Mutating a minibinder against a DUF4352 domain-containing protein

Target, a DUF4352 domain-containing protein from Actinomycetota: MFTRTSHKVTAALTATLLALALSACGGGTEADTTTAAEGEALVNAVEEEAQAKGAFDTAVVTPDKNSFTVTSPAKFTPGKFAAGQLPGQINQRFNITVSNGSAADLDLATLIIKGTTTAGACVDIFDGDAKMDGAPQTPLAAGASISFAWGISCPGAPGDELTVVLTNNAVNVVEATGKLA

Starting minibinder, 63 residues: MDERAKRQVRRVREAFEDAGFKVRIGIEPDVEDGEDVYYLDIYLFDKNGNLRYTTLYRFPKSQ

This is the structural model for those sequences.
Amino acid sequence: MFTRTSHKVTAALTATLLALALSACGGGTEADTTTAAEGEALVNAVEEEAQAKGAFDTAVVTPDKNSFTVTSPAKFTPGKFAAGQLPGQINQRFNITVSNGSAADLDLATLIIKGTTTAGACVDIFDGDAKMDGAPQTPLAAGASISFAWGISCPGAPGDELTVVLTNNAVNVVEATGKLA
Amino acid sequence: MDERAKRQVRRVREAFEDAGFKVRIGIEPDVEDGEDVYYLDIYLFDKNGNLRYTTLYRFPKSQ
């Protein structure tokens, strides 16, 4: 069942100063939310979030013991029967490796890569001859690993900053910043 | 059209719609070098309805 848990319902946001007053909306999460250092904690949380997001070529291990690695961007030439390479843009390829260190099947069907440069958002490249046809559709068994390719067409020039975010099951797992190749 | 082809059409349409195009997609099964494949004929229109790009995406029927 696909449960639409609202991300905005991280009503922890309302937890600012009046969390106690609206404990009726609380469900036993952040039960102990009111601290005098919340302002500083907020700033620190933002920095920690940014630092914990990962880097290219580095495995990011999630609390459930799954591991995600995105390789540094590399240029590539899409095949004759590829789509997504837009005129005037440059093409970037990544390899993605996922290792399931948990005791359950890992669903990768919703895994996506989104790239952004200072010049704008990148567009996915679809190249079946290069096996660039999306995330694996078969769940990854406990203890197993899989690797697959992902391509994007990006506005900008080589050397421009590129940020790549890997999302799986509606959670940003990897956020890496590097240079367009 | 099988589930793999449906997912590919949906994924392609979403990617180009997110990039600001109106999208039309045709699908044609075929055989290339002894392998069963699909071809997606992709037509990308701007917001005024003018055809801006066409492209052809091929992928095997099975992985």
């Amino acid at each position: 069942m696909f449960t639409r848990t609202s991300h905005k319902v991280t009503a922890a946001l309302t937890a600012t100063l009046l969390a106690l007053a609206l404990s009726a909306c609380g469900g036993g999460t952040e039960a102990d939310t009111t601290t005098a250092a919340e302002g500083e904690a907020l700033v620190n949380a933002v920095e920690e979030e940014a630092q914990a997001k990962g880097a290219f070529d580095t495995a990011v291990v999630t609390p459930d013991k799954n591991s995600f690695t995105v390789t540094s961007p590399a240029k590539f030439t899409p095949g004759k029967f590829a789509a997504g390479q837009l005129p005037g843009q440059i093409n970037q390829r990544f390899n993605i490796t996922v290792s399931n260190g948990s005791a359950a099947d890992l669903d990768l069907a919703t895994l996506i890569i989104k790239g952004t440069t200072t010049a704008g958002a990148c567009v996915d490249i679809f190249d079946g001859d290069a096996k660039m046809d999306g995330a694996p559709q078969t769940p990854l068994a406990a203890g197993a690993s899989i690797s697959f390719a992902w391509g994007i067409s990006c506005p900008g020039a080589p050397g421009d900053e590129l940020t790549v975010v890997l999302t799986n099951n509606a959670v940003n797992v990897v956020e890496a910043t590097g240079k367009l190749a | 059209m099988d589930e793999r082809a449906k997912r590919q059409v949906r994924r392609v349409r979403e990617a180009f719609e997110d990039a600001g195009f109106k999208v039309r997609i045709g699908i044609e099964p075929d055989v290339e070098d002894g392998e069963d494949v699909y071809y997606l004929d992709i037509y990308l229109f701007d917001k005024n309805g003018n055809l801006r790009y066409t492209t052809l995406y091929r992928f095997p029927k099975s992985q």

The site consisted mainly of two loop-rich target stretches, Lys80 to Pro87 and Val123 to Gln137, which the binder met chiefly with its first helix and third strand. All structures and binding effects described here were computed, not measured. Each candidate was made from, and compared with, the current lead, initially the starting design.

The first candidate, p.Ala15Gly, removed a helix methyl group that rested on target Phe126. Predicted affinity fell. Gly15 made no steady contact, so the mutation probably cost some packing, and glycine may also have loosened the helix.

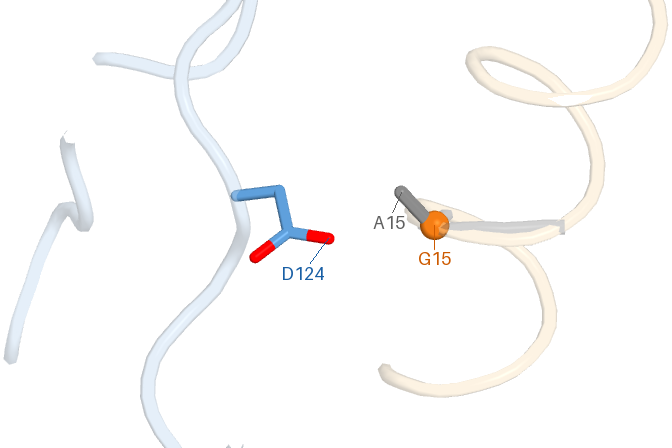
p.Ala15Gly near target Asp124, with the old binder overlaid on the new pose, the old side chain gray, the new residue orange and the target blue. Dashes in these pictures mark polar contacts in a single prediction; a bond that most other predictions lack is treated as absent in the text.

The mutation p.Phe16Met replaced a helix ring lying against target Ala83, Gly84 and Val123. It underperformed in silico. The binder adopted a different pose in which Met16 had no stable partner, suggesting that a flexible chain could not substitute for the flat ring.

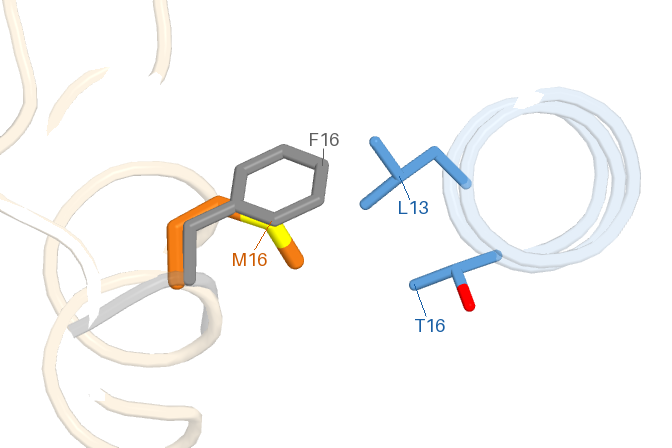
p.Phe16Met, overlaid in the new pose, with target Leu13 and Thr16.

In the third strand, p.Phe59Trp enlarged a residue that only grazed target Gly128. The modelled interaction got much weaker. The binder relocated, with Trp59 against target Cys25. The slim original contact did not explain so large a loss.

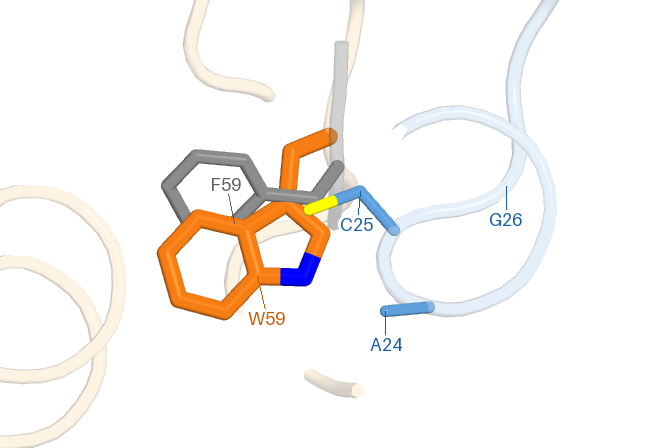
p.Phe59Trp, overlaid in the new pose, with target Ala24, Cys25 and Gly26.

Beside it, p.Arg58Gln changed a residue that formed backbone hydrogen bonds with target Phe81 and Gly128, leaned on Phe81 and made a salt bridge with Asp129. This was predicted to be deleterious. The pose changed and Gln58 held no lasting contact, so the charge may have helped keep the strand in register.

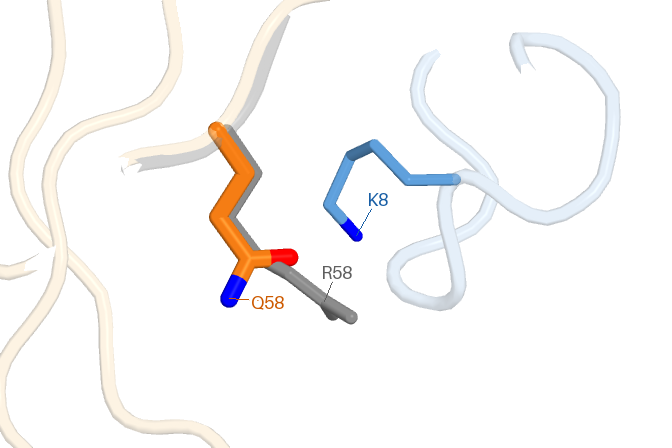
p.Arg58Gln, overlaid in the new pose, with target Lys8.

On the helix, p.Arg11Lys swapped an arginine that paired with target Asp124 and lay against Phe126 and Gly134. Predicted affinity dropped. The binder docked differently, leaving Lys11 without a steady partner. Positive charge alone was apparently not what this position supplied.

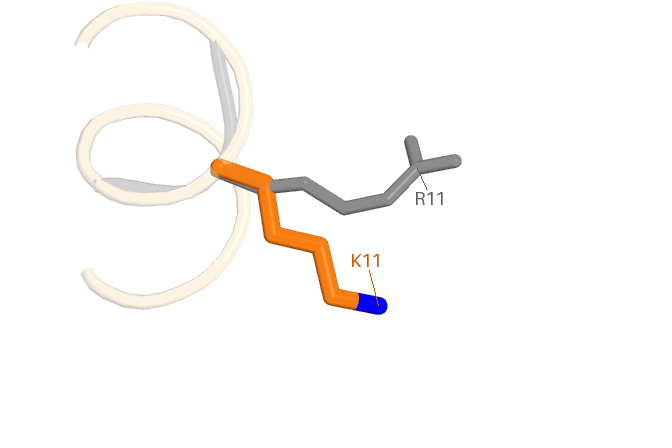
p.Arg11Lys, overlaid in the new pose, with no target residue close enough to draw.

The candidate p.Gln8Tyr altered a helix residue that touched target Asp133 and hydrogen-bonded to its backbone. It underperformed badly in silico. In a different pose, Tyr8 merely brushed target Ala21 and Leu22. The bulky ring probably could not reproduce the amide's hydrogen bond.

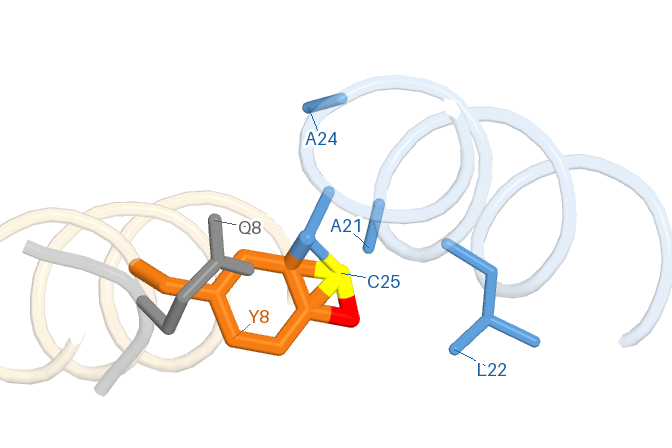
p.Gln8Tyr, overlaid in the new pose, with target Ala21, Leu22, Ala24 and Cys25.

With p.Arg58Ile, a branched hydrophobic residue replaced the strand arginine that engaged target Phe81, Gly128 and Asp129. Predicted affinity fell sharply, and the binder could not be placed reliably. Like glutamine, isoleucine has the backbone groups but lacks the charge, again pointing to the salt bridge.

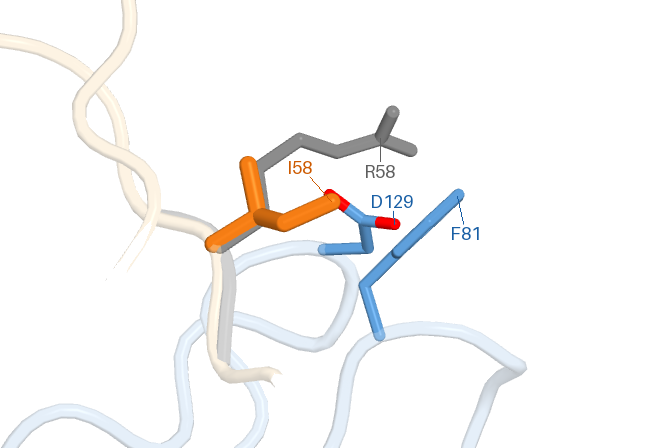
p.Arg58Ile, laid onto the earlier pose, with target Phe81 and Asp129.

The mutation p.Val12Ser put a small polar residue where a helix valine met target Phe126. It outperformed the start in silico and became the current lead. Ser12 still touched Phe126, but the pose shifted: binder Arg11 gained packing and a hydrogen bond to the backbone of target Ala135, and binder Ala15 reached target Asp124. The smaller side chain may have let the helix settle more snugly.

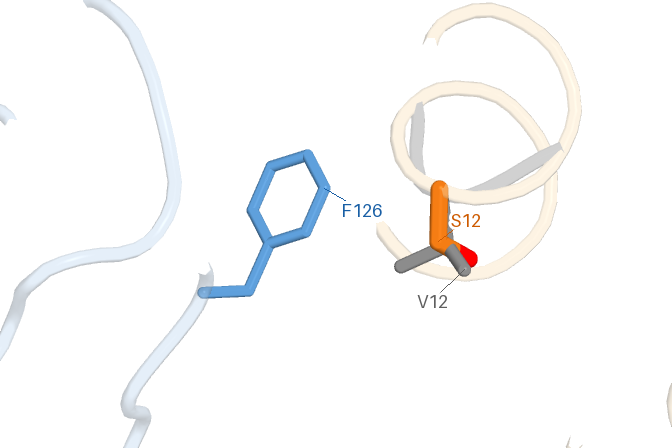
p.Val12Ser, overlaid in the new pose, with target Phe126.

In a binder loop, p.Phe21Tyr added a hydroxyl to a ring resting on target Leu86. Predicted affinity rose, and the mutation was carried forward alongside Ser12. Tyr21 touched the same leucine, so the contacts offered no explanation for the gain.

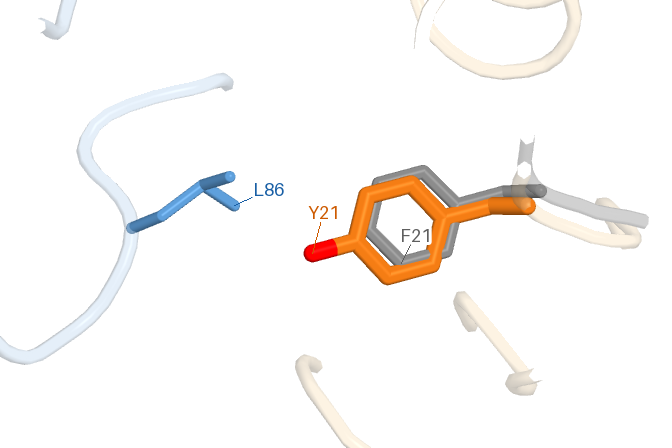
p.Phe21Tyr with target Leu86.

Near the start of the helix, p.Arg4Tyr replaced an arginine salt-bridged to target Asp133. The modelled interaction got weaker. Tyr4 touched and hydrogen-bonded to Asp133, while binder Arg11 lost its bond to target Ala135. A neutral hydrogen bond was probably a poor trade for the charge pair.

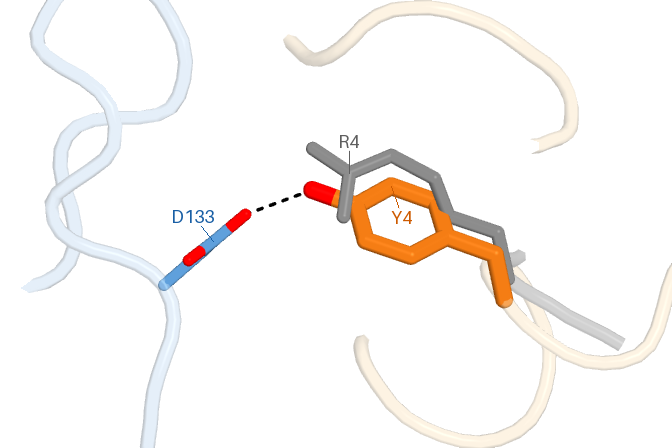
p.Arg4Tyr with target Asp133.

The candidate p.Gln8His revisited the helix glutamine bonded to the backbone of target Asp133. It was predicted to be deleterious. His8 touched Asp133 without that bond, and binder Arg11 lost its bonds to the backbone of target Asp133 and Ala135. As with tyrosine, a ring seemed to suit this polar network poorly.

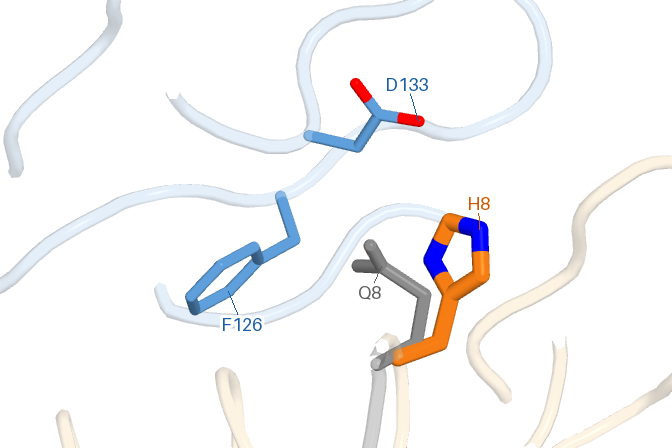
p.Gln8His with target Phe126 and Asp133.

In the third strand, p.Leu56Ile rearranged a side chain lying against target Phe81. Predicted affinity fell steeply. Ile56 still met Phe81, so the contacts did not account for the result, though branching nearer the backbone might have spoiled the fit.

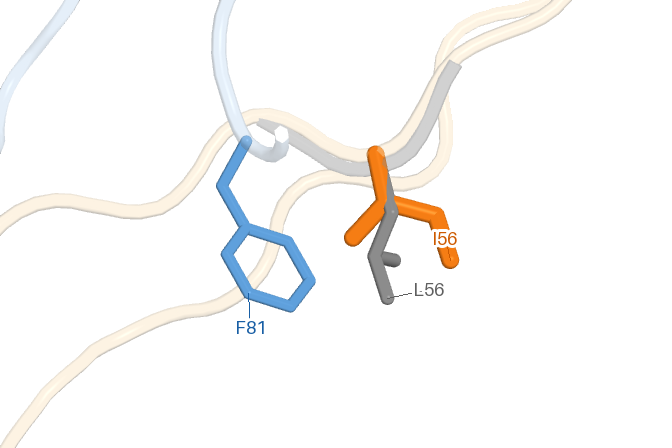
p.Leu56Ile with target Phe81.

The mutation p.Ala19Arg placed a long, charged chain where a helix alanine touched target Val123. It underperformed the current lead by a wide margin in silico. Arg19 kept that contact and hydrogen-bonded to target Gln89, but the pose shifted. Binder Arg11 lost its packing with target Gly134 and its bond to Ala135, and binder Ala15 left target Asp124. The added bulk probably displaced the helix.

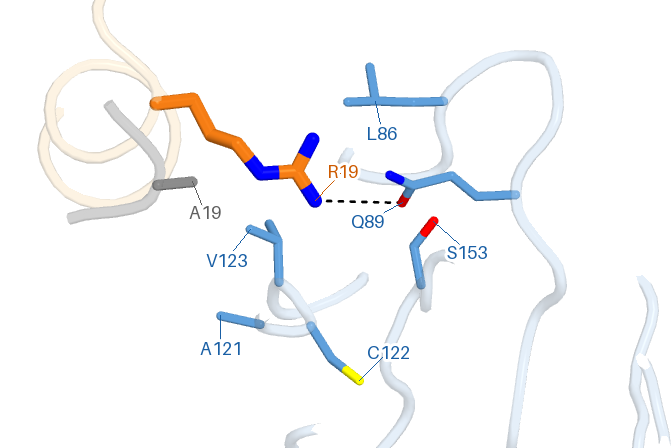
p.Ala19Arg with target residues including Leu86, Gln89 and Val123.

With p.Thr55Phe, a ring replaced a strand threonine that touched target Ala83 and hydrogen-bonded to the backbone of Ala82. The modelled interaction got stronger, and this became the current lead, retaining Ser12 and Tyr21. Phe55 spread across target Ala83, Gly84, Gln85 and Leu86. That broader coverage apparently outweighed losing the threonine's bond, along with the contacts of binder Tyr21 with target Leu86 and binder Tyr53 with target Gly84.

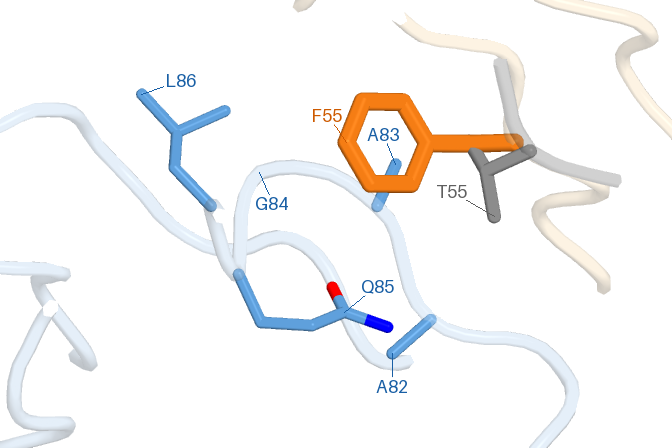
p.Thr55Phe with target Ala82 through Leu86.

The candidate p.Phe16Ala trimmed the helix ring, which by then contacted target Ala83, Gly84, Val123 and Phe126. It was predicted to be strongly deleterious. Ala16 had no steady contact and the pose shifted, separating binder Ser12 from target Phe126 and breaking the salt bridge from binder Asp18 to target Lys114. Together with the methionine result, this suggested that the ring anchored the helix between the two target stretches.

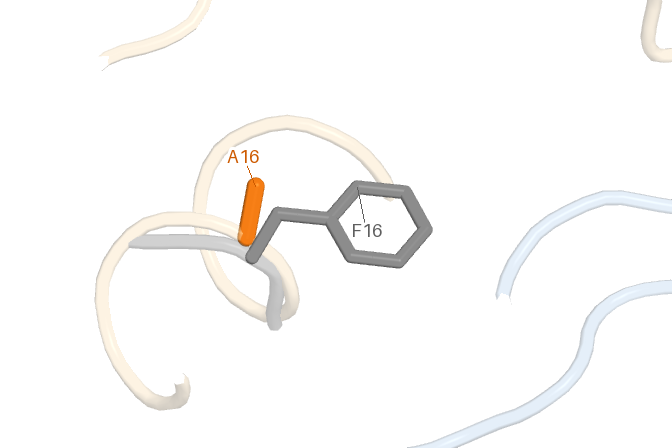
p.Phe16Ala, overlaid in the new pose, with no target residue near enough to draw.

In the third strand, p.Tyr53Phe removed the hydroxyl from a ring against target Leu86 and Pro87. Predicted affinity fell. Phe53 kept both contacts, but binder Phe55 lost touch with target Leu86, so the hydroxyl may have helped position the neighbouring rings.

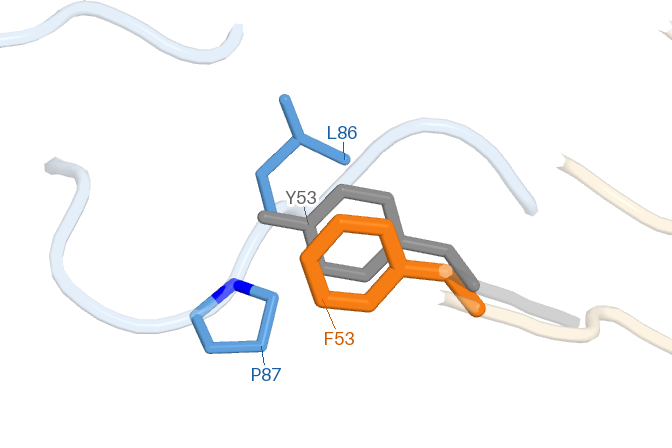
p.Tyr53Phe with target Leu86 and Pro87.

The mutation p.Arg11Leu replaced the helix arginine, which now lay on target Phe126 and Gly134 and bonded to the backbone of Asp133 and Ala135. It was predicted to be neutral and was not kept. Leu11 retained only Phe126, while binder Arg7 took over the bond to target Ala135. That compensation, plus hydrophobic packing, may explain why leucine was tolerated and lysine was not, although lysine was tried in an earlier design.

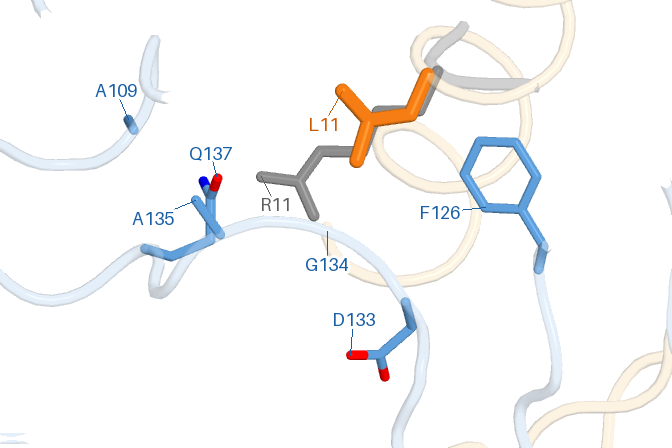
p.Arg11Leu with target residues including Phe126, Asp133, Gly134 and Ala135.

With p.Phe55Tyr, a hydroxyl was added to the strand ring covering target Ala83 through Leu86. Predicted affinity stayed about the same, and the current lead kept Phe55. Tyr55 gained a hydrogen bond to the backbone of target Gln85 but lost Leu86, changes that plausibly cancelled out.

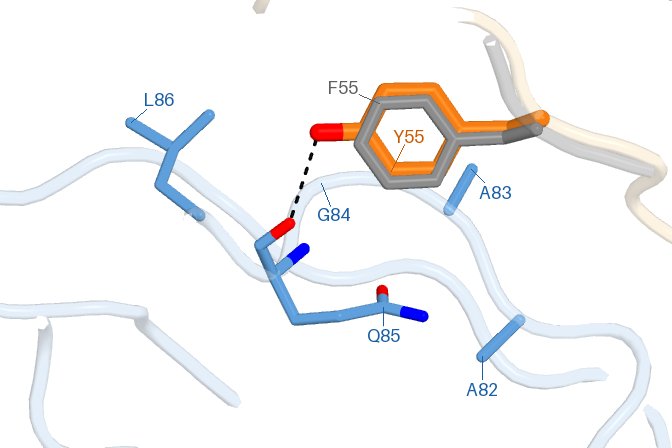
p.Phe55Tyr with target Ala82 through Leu86.

The best design was p.Val12Ser + p.Phe21Tyr + p.Thr55Phe, which far outperformed the start in silico and had a confidently predicted interface.

Final sequence: MDERAKRQVRRSREAFEDAGYKVRIGIEPDVEDGEDVYYLDIYLFDKNGNLRYTFLYRFPKSQ

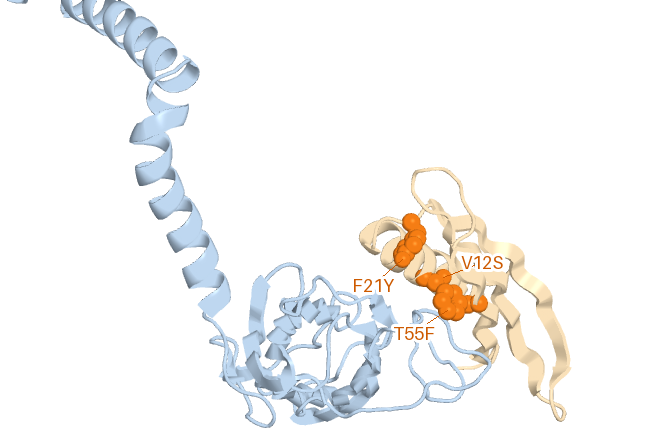
The whole final complex, with the target pale blue, the binder pale orange and the side chains that differ from the start as orange spheres.

On the binder's helix, the predictions favored an aromatic anchor at position 16, spanning target Ala83, Gly84, Val123 and Phe126, with small residues around it: serine at 12 and alanine at 15 and 19. Binder Arg4 and Gln8 suited target Asp133, while position 11 accepted arginine or leucine against target Phe126. On the strand, they favored Arg58 for target Asp129, Leu56 for target Phe81, and Tyr53 plus phenylalanine or tyrosine at 55 over the target's Ala83 to Pro87 loop. Tyrosine was also preferred at loop position 21, for unclear reasons.

The predictions argued against removing the ring at binder position 16, the charge at 4 or 58, or the hydroxyl at 53, and against rings at 8, glycine at 15 or arginine at 19. Even conservative swaps, namely lysine at 11, isoleucine at 56 and tryptophan at 59, weakened the modelled interaction.